Researcher: The target is a PilT protein domain protein from the Microgenomates group.

Target sequence: MEDKSKPIFVDSGALIALYVKNDQYHKEALAFWKNAKEEKLKFLTSNFIFDEATTWMLYKGGKEMSVDFGEYILSNSDILPIKLILPEDEKTAWELFKKLPVEVSYTDCTSFGLMKRLDLVHAFTFDKHFIQAGFQAQPP

Starting minibinder: MRRLLTRAELERRAERLRRRYGVGDEDTERGRRLAARFSREEYERAKSEFERYEAQIRMIDVFQN

This is the structural model for those sequences.
Amino acid sequence: MEDKSKPIFVDSGALIALYVKNDQYHKEALAFWKNAKEEKLKFLTSNFIFDEATTWMLYKGGKEMSVDFGEYILSNSDILPIKLILPEDEKTAWELFKKLPVEVSYTDCTSFGLMKRLDLVHAFTFDKHFIQAGFQAQPP
Amino acid sequence: MRRLLTRAELERRAERLRRRYGVGDEDTERGRRLAARFSREEYERAKSEFERYEAQIRMIDVFQN
Repeated sequence: MEDKSKPIFVDSGALIALYVKNDQYHKEALAFWKNAKEEKLKFLTSNFIFDEATTWMLYKGGKEMSVDFGEYILSNSDILPIKLILPEDEKTAWELFKKLPVEVSYTDCTSFGLMKRLDLVHAFTFDKHFIQAGFQAQPP
Repeated sequence: MRRLLTRAELERRAERLRRRYGVGDEDTERGRRLAARFSREEYERAKSEFERYEAQIRMIDVFQN
């Protein structure tokens, strides 16, 4: 019941897992999304995540698949809004990038910065770096 | 930017590829017979296009209630 009012942040790995049938987390991602929708949970992602996911899709699945993927994300902003990473998020991200003890990408740090600014707790991700940064990964 | 196809349009396109090339039916005798009529390159192009339509159908189902 708690945290239903706050959106769940969605990273690139989760989006890829939803879209790509042979992704190792595909079934788990679909199950989580279905359950979250039934619980009326809200989602958001960022423009840096959109960049990362479409780029990955381009190199792994080709231009047409990446364009298809991007069109579906962009056309469903009512369900999955793409938030802009602001200069203040990048400032936070840079301090985190310098400070964190693991090889955390700058894109991950922008996600953490955005989540901190919006006071988000939950991420739909399969990346352990979110847990290491103090957030709660969904599915667990 | 191109317009998204409807679920019905995607289903029709996927079904047309399945009936012509046997993509999606590789586990059946009929599907294997259809696939054998084409070069590897022709079959792989059809399979890739089929998978694109199937992925889009899944995402429609993911985003629509």

Modeller: All structures and outcomes here are computed rather than measured, with effects on binding judged from how each predicted complex fits together.

Researcher: What does R58I, in the binder's third helix, do?

Modeller: Predicted affinity increases, and this mutant becomes the incumbent. Arg58 hydrogen-bonds to the backbone of target Tyr19 and lies against Lys21, whereas Ile58 rests on target His26. Binder Glu54 also gains a salt bridge to Lys21. Removing a positive charge beside that lysine may make the pairing easier.

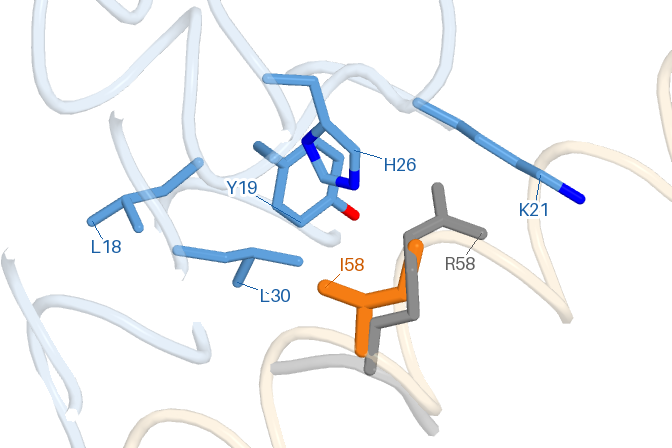
R58I near target Tyr19, Lys21 and His26, with the old side chain gray, the new one orange and target residues blue. In every panel, a dashed line is a polar contact in that particular model; the text goes by what most predictions agree on, which may be fewer bonds.

Researcher: How about L10F in the first helix together with F63L in the third?

Modeller: The predicted effect is strongly negative, and the complex cannot be modelled reliably. Leu10 only grazes target Tyr72, but Phe63 nestles among target Trp33, Tyr72, Ile73, Asn76 and Ile79. A leucine might underfill that largely hydrophobic site, though the two changes cannot be separated.

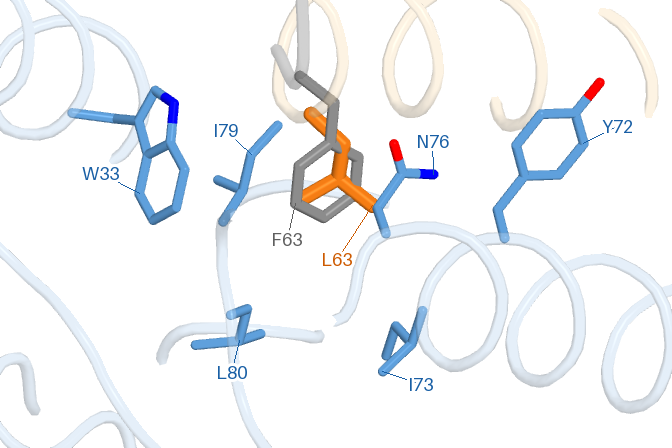
F63L among target Trp33, Tyr72, Ile73, Asn76 and Ile79.

Researcher: And F63Y, which keeps the ring?

Modeller: It is expected to hurt. No dependable binding arrangement emerges, so the new contacts are unknown. Tyrosine adds just a hydroxyl, which may lack room or a hydrogen-bonding partner where Phe63 meets target Trp33, Ile73 and Ile79.

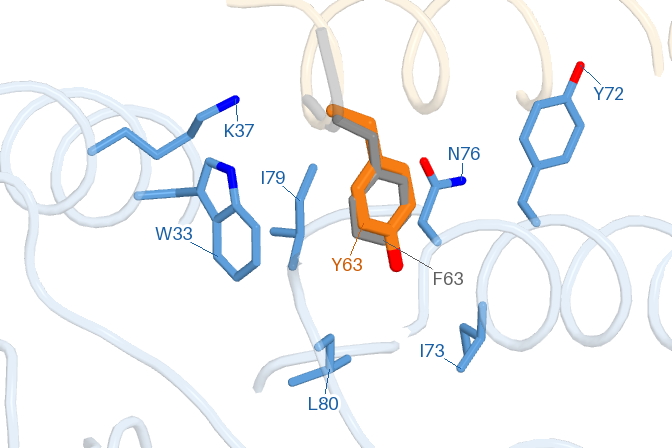
F63Y with target Trp33, Tyr72, Ile73 and Ile79.

Researcher: What happens with Q56H, also in the third helix?

Modeller: Predicted affinity decreases sharply. Gln56 hydrogen-bonds to target Asp68 and lies against Tyr72, while with His56 the binder's placement becomes uncertain. A rigid ring may be unable to fit this space and still direct its polar atoms toward a partner.

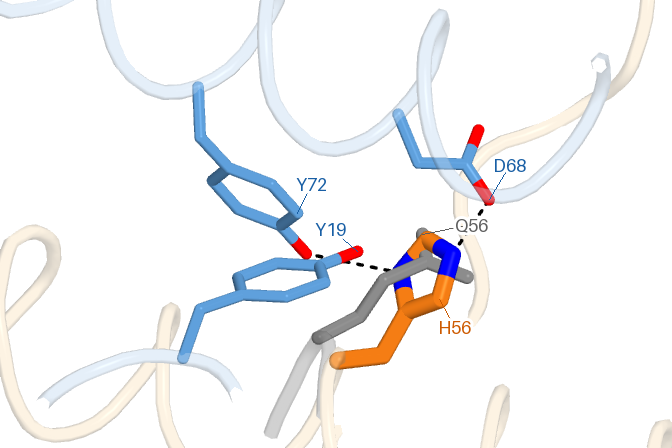
Q56H beside target Tyr19, Asp68 and Tyr72.

Researcher: What about R2W, in the binder's N-terminal loop?

Modeller: Predicted affinity is essentially unchanged, so the incumbent keeps Arg2. In that design, the arginine just brushes target Val67, Asp68 and Glu71. Trp2 lies across target Glu64, Val67 and Glu71 and hydrogen-bonds to Asp68. The contacts look fuller, and they do not explain the lack of benefit.

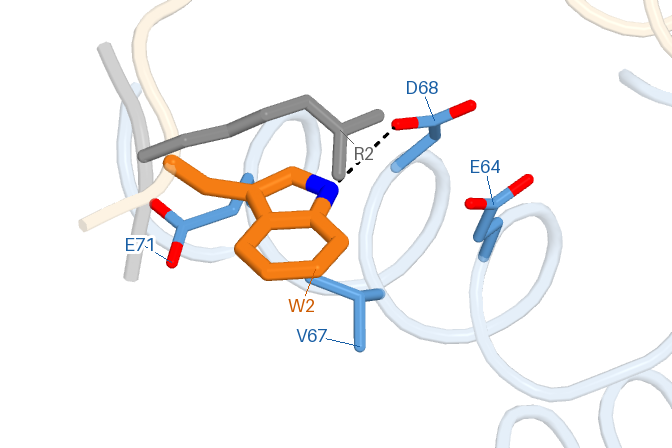
R2W near target Glu64, Val67, Asp68 and Glu71.

Researcher: How does Q56D fare?

Modeller: It is expected to help, and it is carried forward. Asp56 stays against target Asp68 and Tyr72, but its hydrogen bond goes to target Tyr19 instead of Asp68. Elsewhere, binder Phe63 reaches target Leu80, binder Gln64 gains a backbone hydrogen bond to target Lys37, and binder Met59 loses touch with target Leu18.

Researcher: Isn't that two negative charges side by side?

Modeller: Yes, binder Asp56 is close to target Asp68. The new hydrogen bonds and adjusted fit apparently outweigh the repulsion.

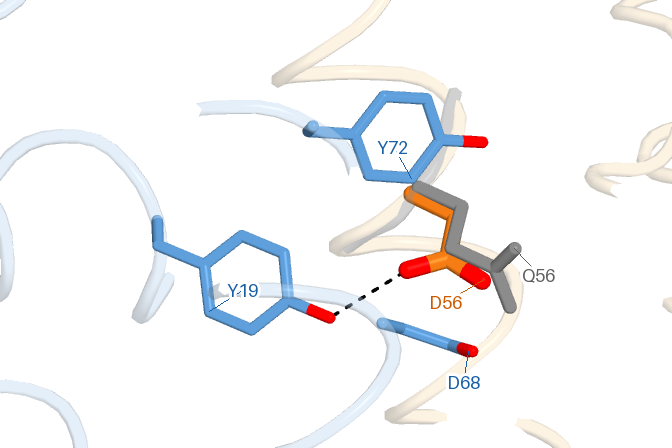
Q56D with target Tyr19, Asp68 and Tyr72.

Researcher: Suppose L4R in the N-terminal loop is combined with A55D in the third helix.

Modeller: The pair is expected to hurt badly, leaving no trustworthy model of the complex. Leu4 normally leans on target Glu71 and Tyr72, and Ala55 on target Tyr19. Both changes put a charge where a nonpolar side chain meets an aromatic residue, so either could be responsible.

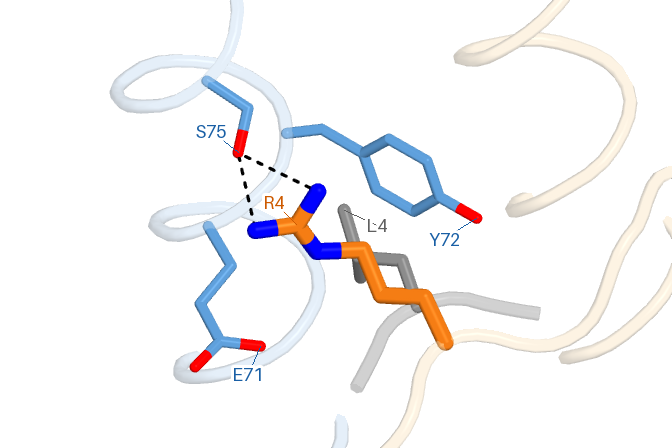
L4R near target Glu71, Tyr72 and Ser75.

Researcher: What does reversing a third-helix charge with E54K do?

Modeller: Predicted affinity decreases. Glu54 forms a salt bridge with target Lys21, whereas Lys54 finds no lasting contact with the target. Replacing an attraction with a like charge is the likely cause.

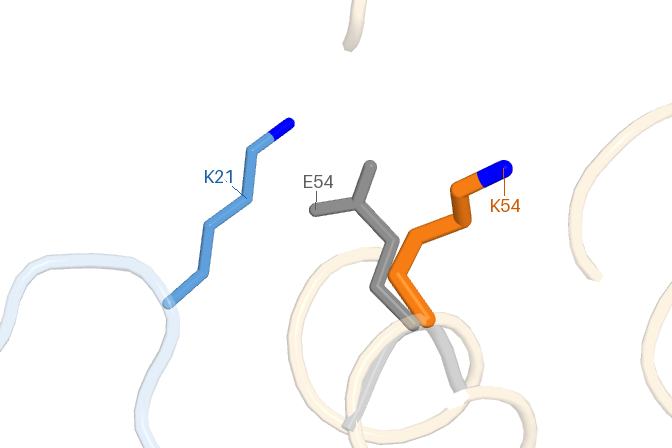
E54K beside target Lys21.

Researcher: And I58K?

Modeller: The predicted effect is large and negative. Ile58 rests on target His26, but with Lys58 the binder has no clear placement. Lysine gives up compact hydrophobic bulk and brings a positive charge near target Lys21. Charge alone is probably not the explanation, since the starting design accommodates arginine here, perhaps through its hydrogen bond to the target backbone.

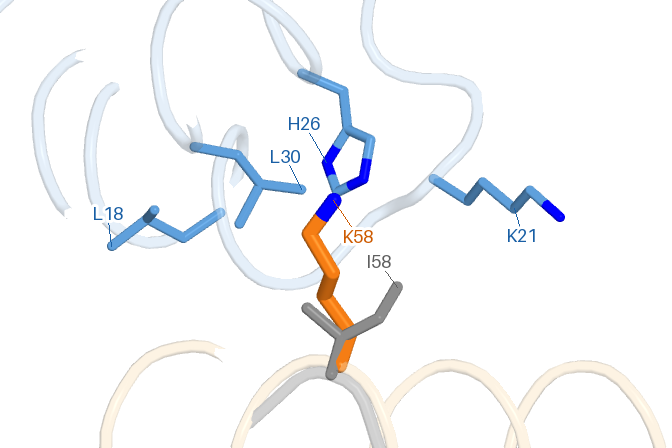
I58K laid onto the earlier design's pose, near target Leu18, Lys21, His26 and Leu30.

Researcher: What comes of A55V on its own?

Modeller: Predicted affinity decreases steeply. Val55 touches target Tyr19 just as alanine does, and binder Asp56 even gains a hydrogen bond to target Tyr72. However, binder Leu4 loses Tyr72, and binder Arg52 no longer lies against target Glu64 and Met65. The extra bulk seems to shift the binder, so a small addition at one spot costs contacts at others.

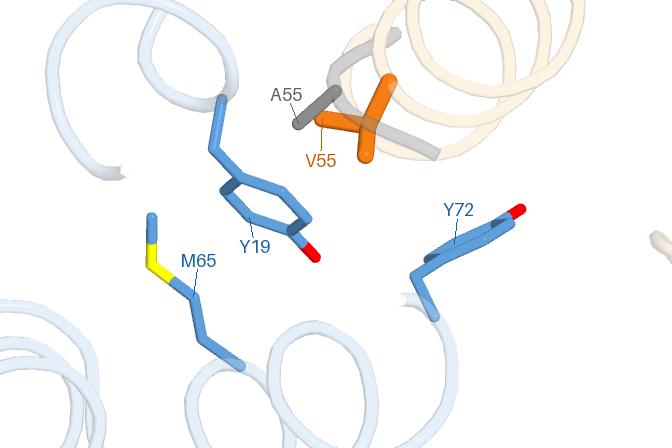
A55V with target Tyr19, Met65 and Tyr72.

Researcher: How does R2W do now that the incumbent has Asp56?

Modeller: This time the predicted effect is positive, and Trp2 joins the incumbent. Arg2 has no persistent target contact in this background. Trp2 covers target Glu64 and Val67 and hydrogen-bonds to Asp68, plausibly because an indole offers both a broad nonpolar face and a donor. Those contacts resemble the earlier ones, so the change's value appears to depend on the rest of the interface.

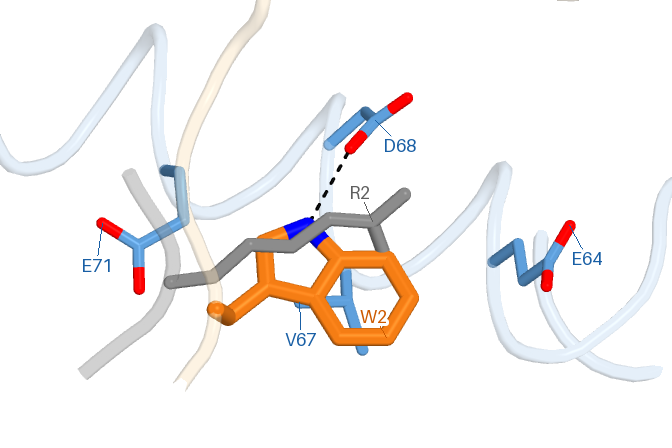
R2W alongside target Glu64, Val67, Asp68 and Glu71.

Researcher: What about two neighbouring leucines, E54L and A55L?

Modeller: They are expected to hurt severely, and no reliable complex is predicted. Leu54 cannot form the salt bridge to target Lys21, and Leu55 adds bulk where alanine meets target Tyr19. The single changes at these positions suggest that both could contribute.

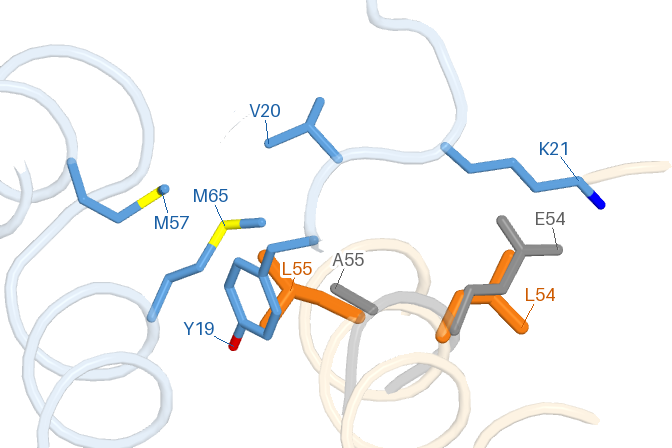
E54L and A55L laid onto the earlier design's pose, near target Tyr19, Lys21 and Met65.

Researcher: And W2K with I58V?

Modeller: Together they decrease predicted affinity. Lys2 keeps none of the tryptophan's steady contacts with target Glu64, Val67 and Asp68, even though its charge complements the acidic residues. Ile58 touches both target Lys21 and His26 in the incumbent, while the shorter Val58 reaches only His26. Each change loses contact, so their shares are unclear.

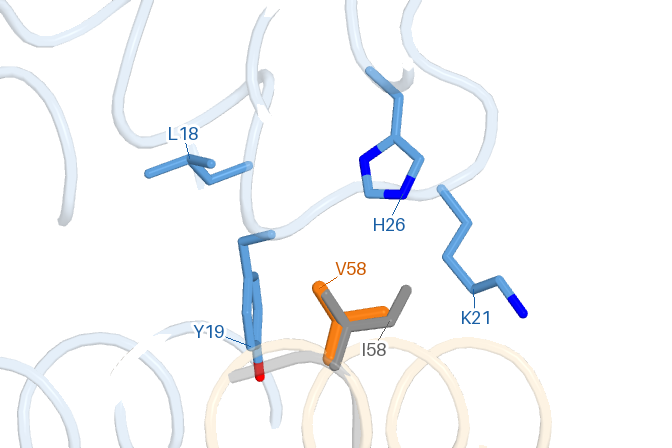
I58V near target Leu18, Tyr19, Lys21 and His26.

Researcher: What happens with F38H in a loop and M59F in the third helix?

Modeller: Predicted affinity increases, and both changes are carried forward. Binder residue 38 makes no consistent target contact as either phenylalanine or histidine. Met59 touches target Tyr19 and Tyr72, and Phe59 keeps these while adding Leu18, Phe69 and Ile73. Binder Phe63 also regains contact with Ile73. Fuller occupation of this hydrophobic pocket is a plausible reason, although no mutant separates M59F from F38H.

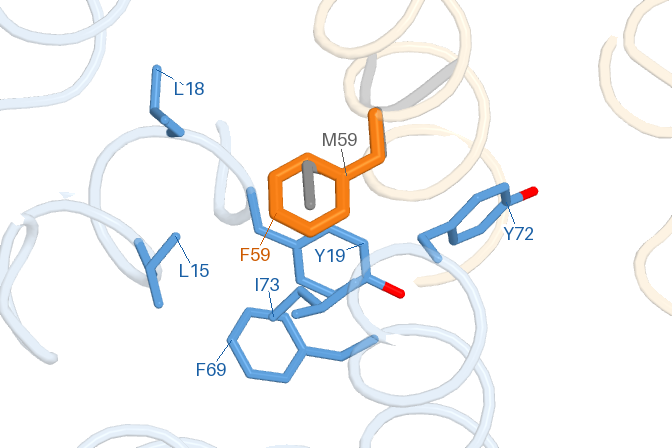
M59F among target Leu18, Tyr19, Phe69, Tyr72 and Ile73.

Researcher: Next, what about D56I?

Modeller: It is expected to hurt greatly, and the predicted arrangement becomes unreliable. Isoleucine removes the like charge beside target Asp68, but it cannot hydrogen-bond to target Tyr19. Taken with the glutamine, histidine and aspartate results, this suggests the site needs a slim polar side chain able to reach a partner.

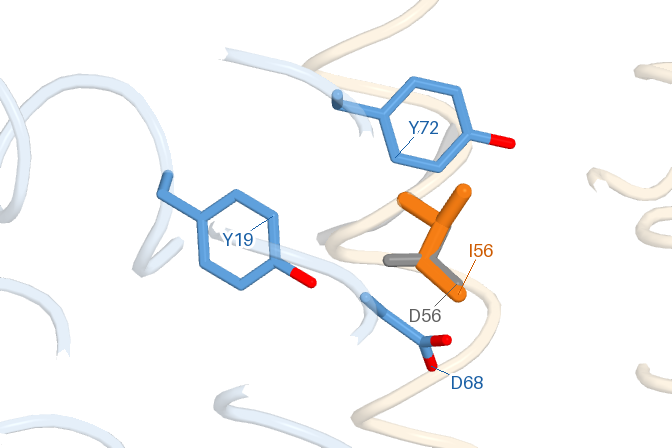
D56I beside target Tyr19, Asp68 and Tyr72.

Researcher: How do L10H and A55E fare together?

Modeller: The predicted effect is heavily negative, with no credible placement of the binder. Leu10 has only a glancing contact with target Tyr72, though replacing it could disturb the binder's own fold. Glu55 brings bulk and charge to the spot facing target Tyr19. Crowding there would fit the valine result, but this pair does not isolate it.

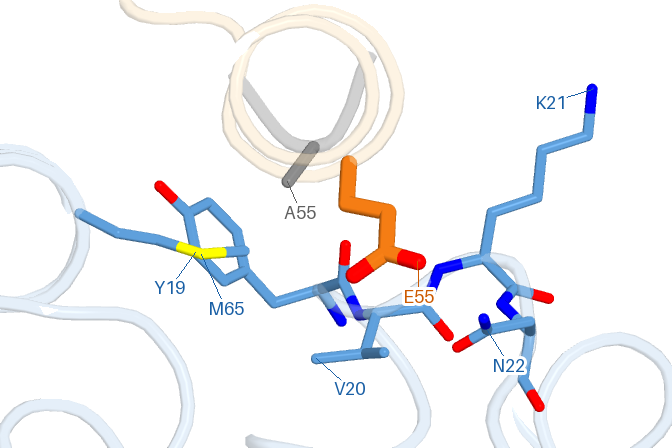
A55E laid onto the earlier design's pose, near target Tyr19, Lys21 and Met65.

Researcher: What does N65H do at the binder's C-terminus?

Modeller: The predicted effect is neutral, and the incumbent keeps Asn65. The asparagine hardly reaches target Lys37, while His65 hydrogen-bonds to target Asp78 and rests on Ile79. Contacts made by a chain end may be too exposed or mobile to add much.

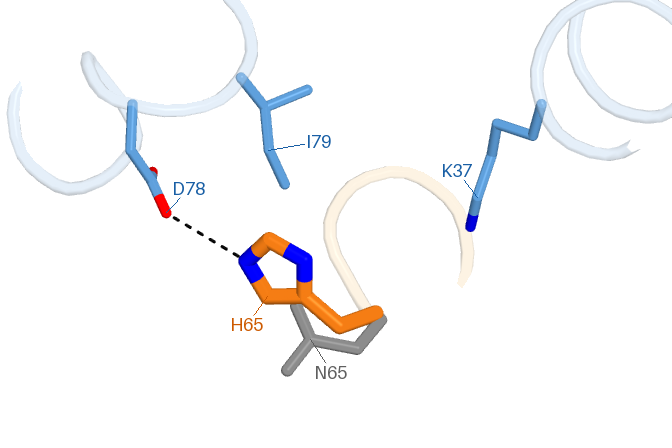
N65H near target Lys37, Asp78 and Ile79.

Researcher: And V62F, toward the end of the third helix?

Modeller: Predicted affinity decreases. Val62 sits against target Trp33, and its backbone hydrogen-bonds to Trp33 and Lys37. Phe62 keeps the Trp33 interactions and reaches target Leu18, but the Lys37 bond disappears and binder Phe63 loses contact with Trp33. The larger ring seems to gain surface at its neighbour's expense.

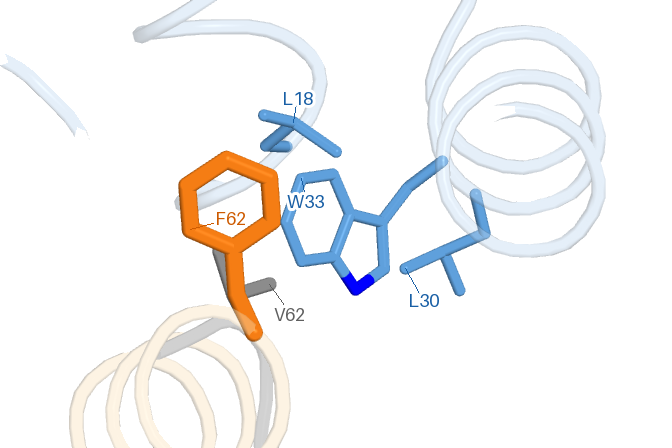
V62F with target Leu18, Leu30 and Trp33.

Researcher: What about A55I combined with F59M?

Modeller: That is expected to hurt a great deal, and the complex cannot be predicted with confidence. Met59 gives up the ring that meets target Leu18, Tyr19, Phe69, Tyr72 and Ile73, while Ile55 adds branched bulk against Tyr19. Earlier incumbents tolerate methionine, which casts suspicion on Ile55, without proving it the sole cause.

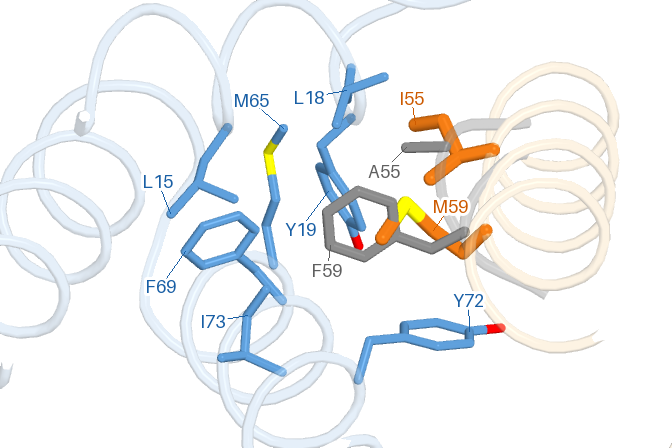
A55I and F59M near target Leu18, Tyr19, Phe69, Tyr72 and Ile73.

Researcher: Which design comes out best overall?

Modeller: The incumbent carrying R2W, F38H, Q56D, R58I and M59F. Its predicted affinity is far higher than the starting design's, and its interface is modelled with confidence.

Final sequence: MWRLLTRAELERRAERLRRRYGVGDEDTERGRRLAARHSREEYERAKSEFERYEADIIFIDVFQN

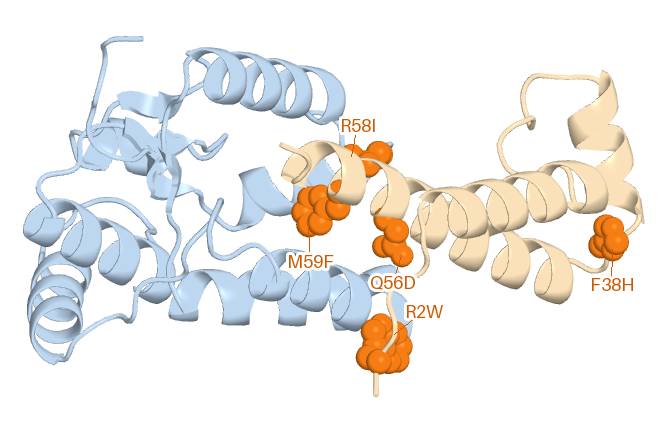
The whole final complex, with the target pale blue, the binder pale orange and side chains that differ from the start as orange spheres.

Researcher: So what does this target want from a binder?

Modeller: The predictions favor a helix presenting two phenylalanines to its hydrophobic surface. Binder Phe59 fills the pocket lined by target Leu18, Tyr19, Phe69, Tyr72 and Ile73, and binder Phe63 sits among target Trp33, Tyr72, Ile73, Asn76, Ile79 and Leu80. Nearby, they favor a tiny Ala55 against target Tyr19, a compact Val62 against target Trp33, and Ile58 against target Lys21 and His26.

The favored polar links are binder Asp56 to target Tyr19, binder Glu54 to target Lys21, and binder Arg52, never varied here, to target Glu64 and Asp68. From the N-terminal loop, Trp2 and Leu4 cover the target helix around Val67, Glu71 and Tyr72.

The predictions argue against enlarging binder position 55 or 62, adding a hydroxyl at 63, placing lysine at 54 or 58, and putting histidine or isoleucine at 56. They favor added contact only where the existing fit survives it.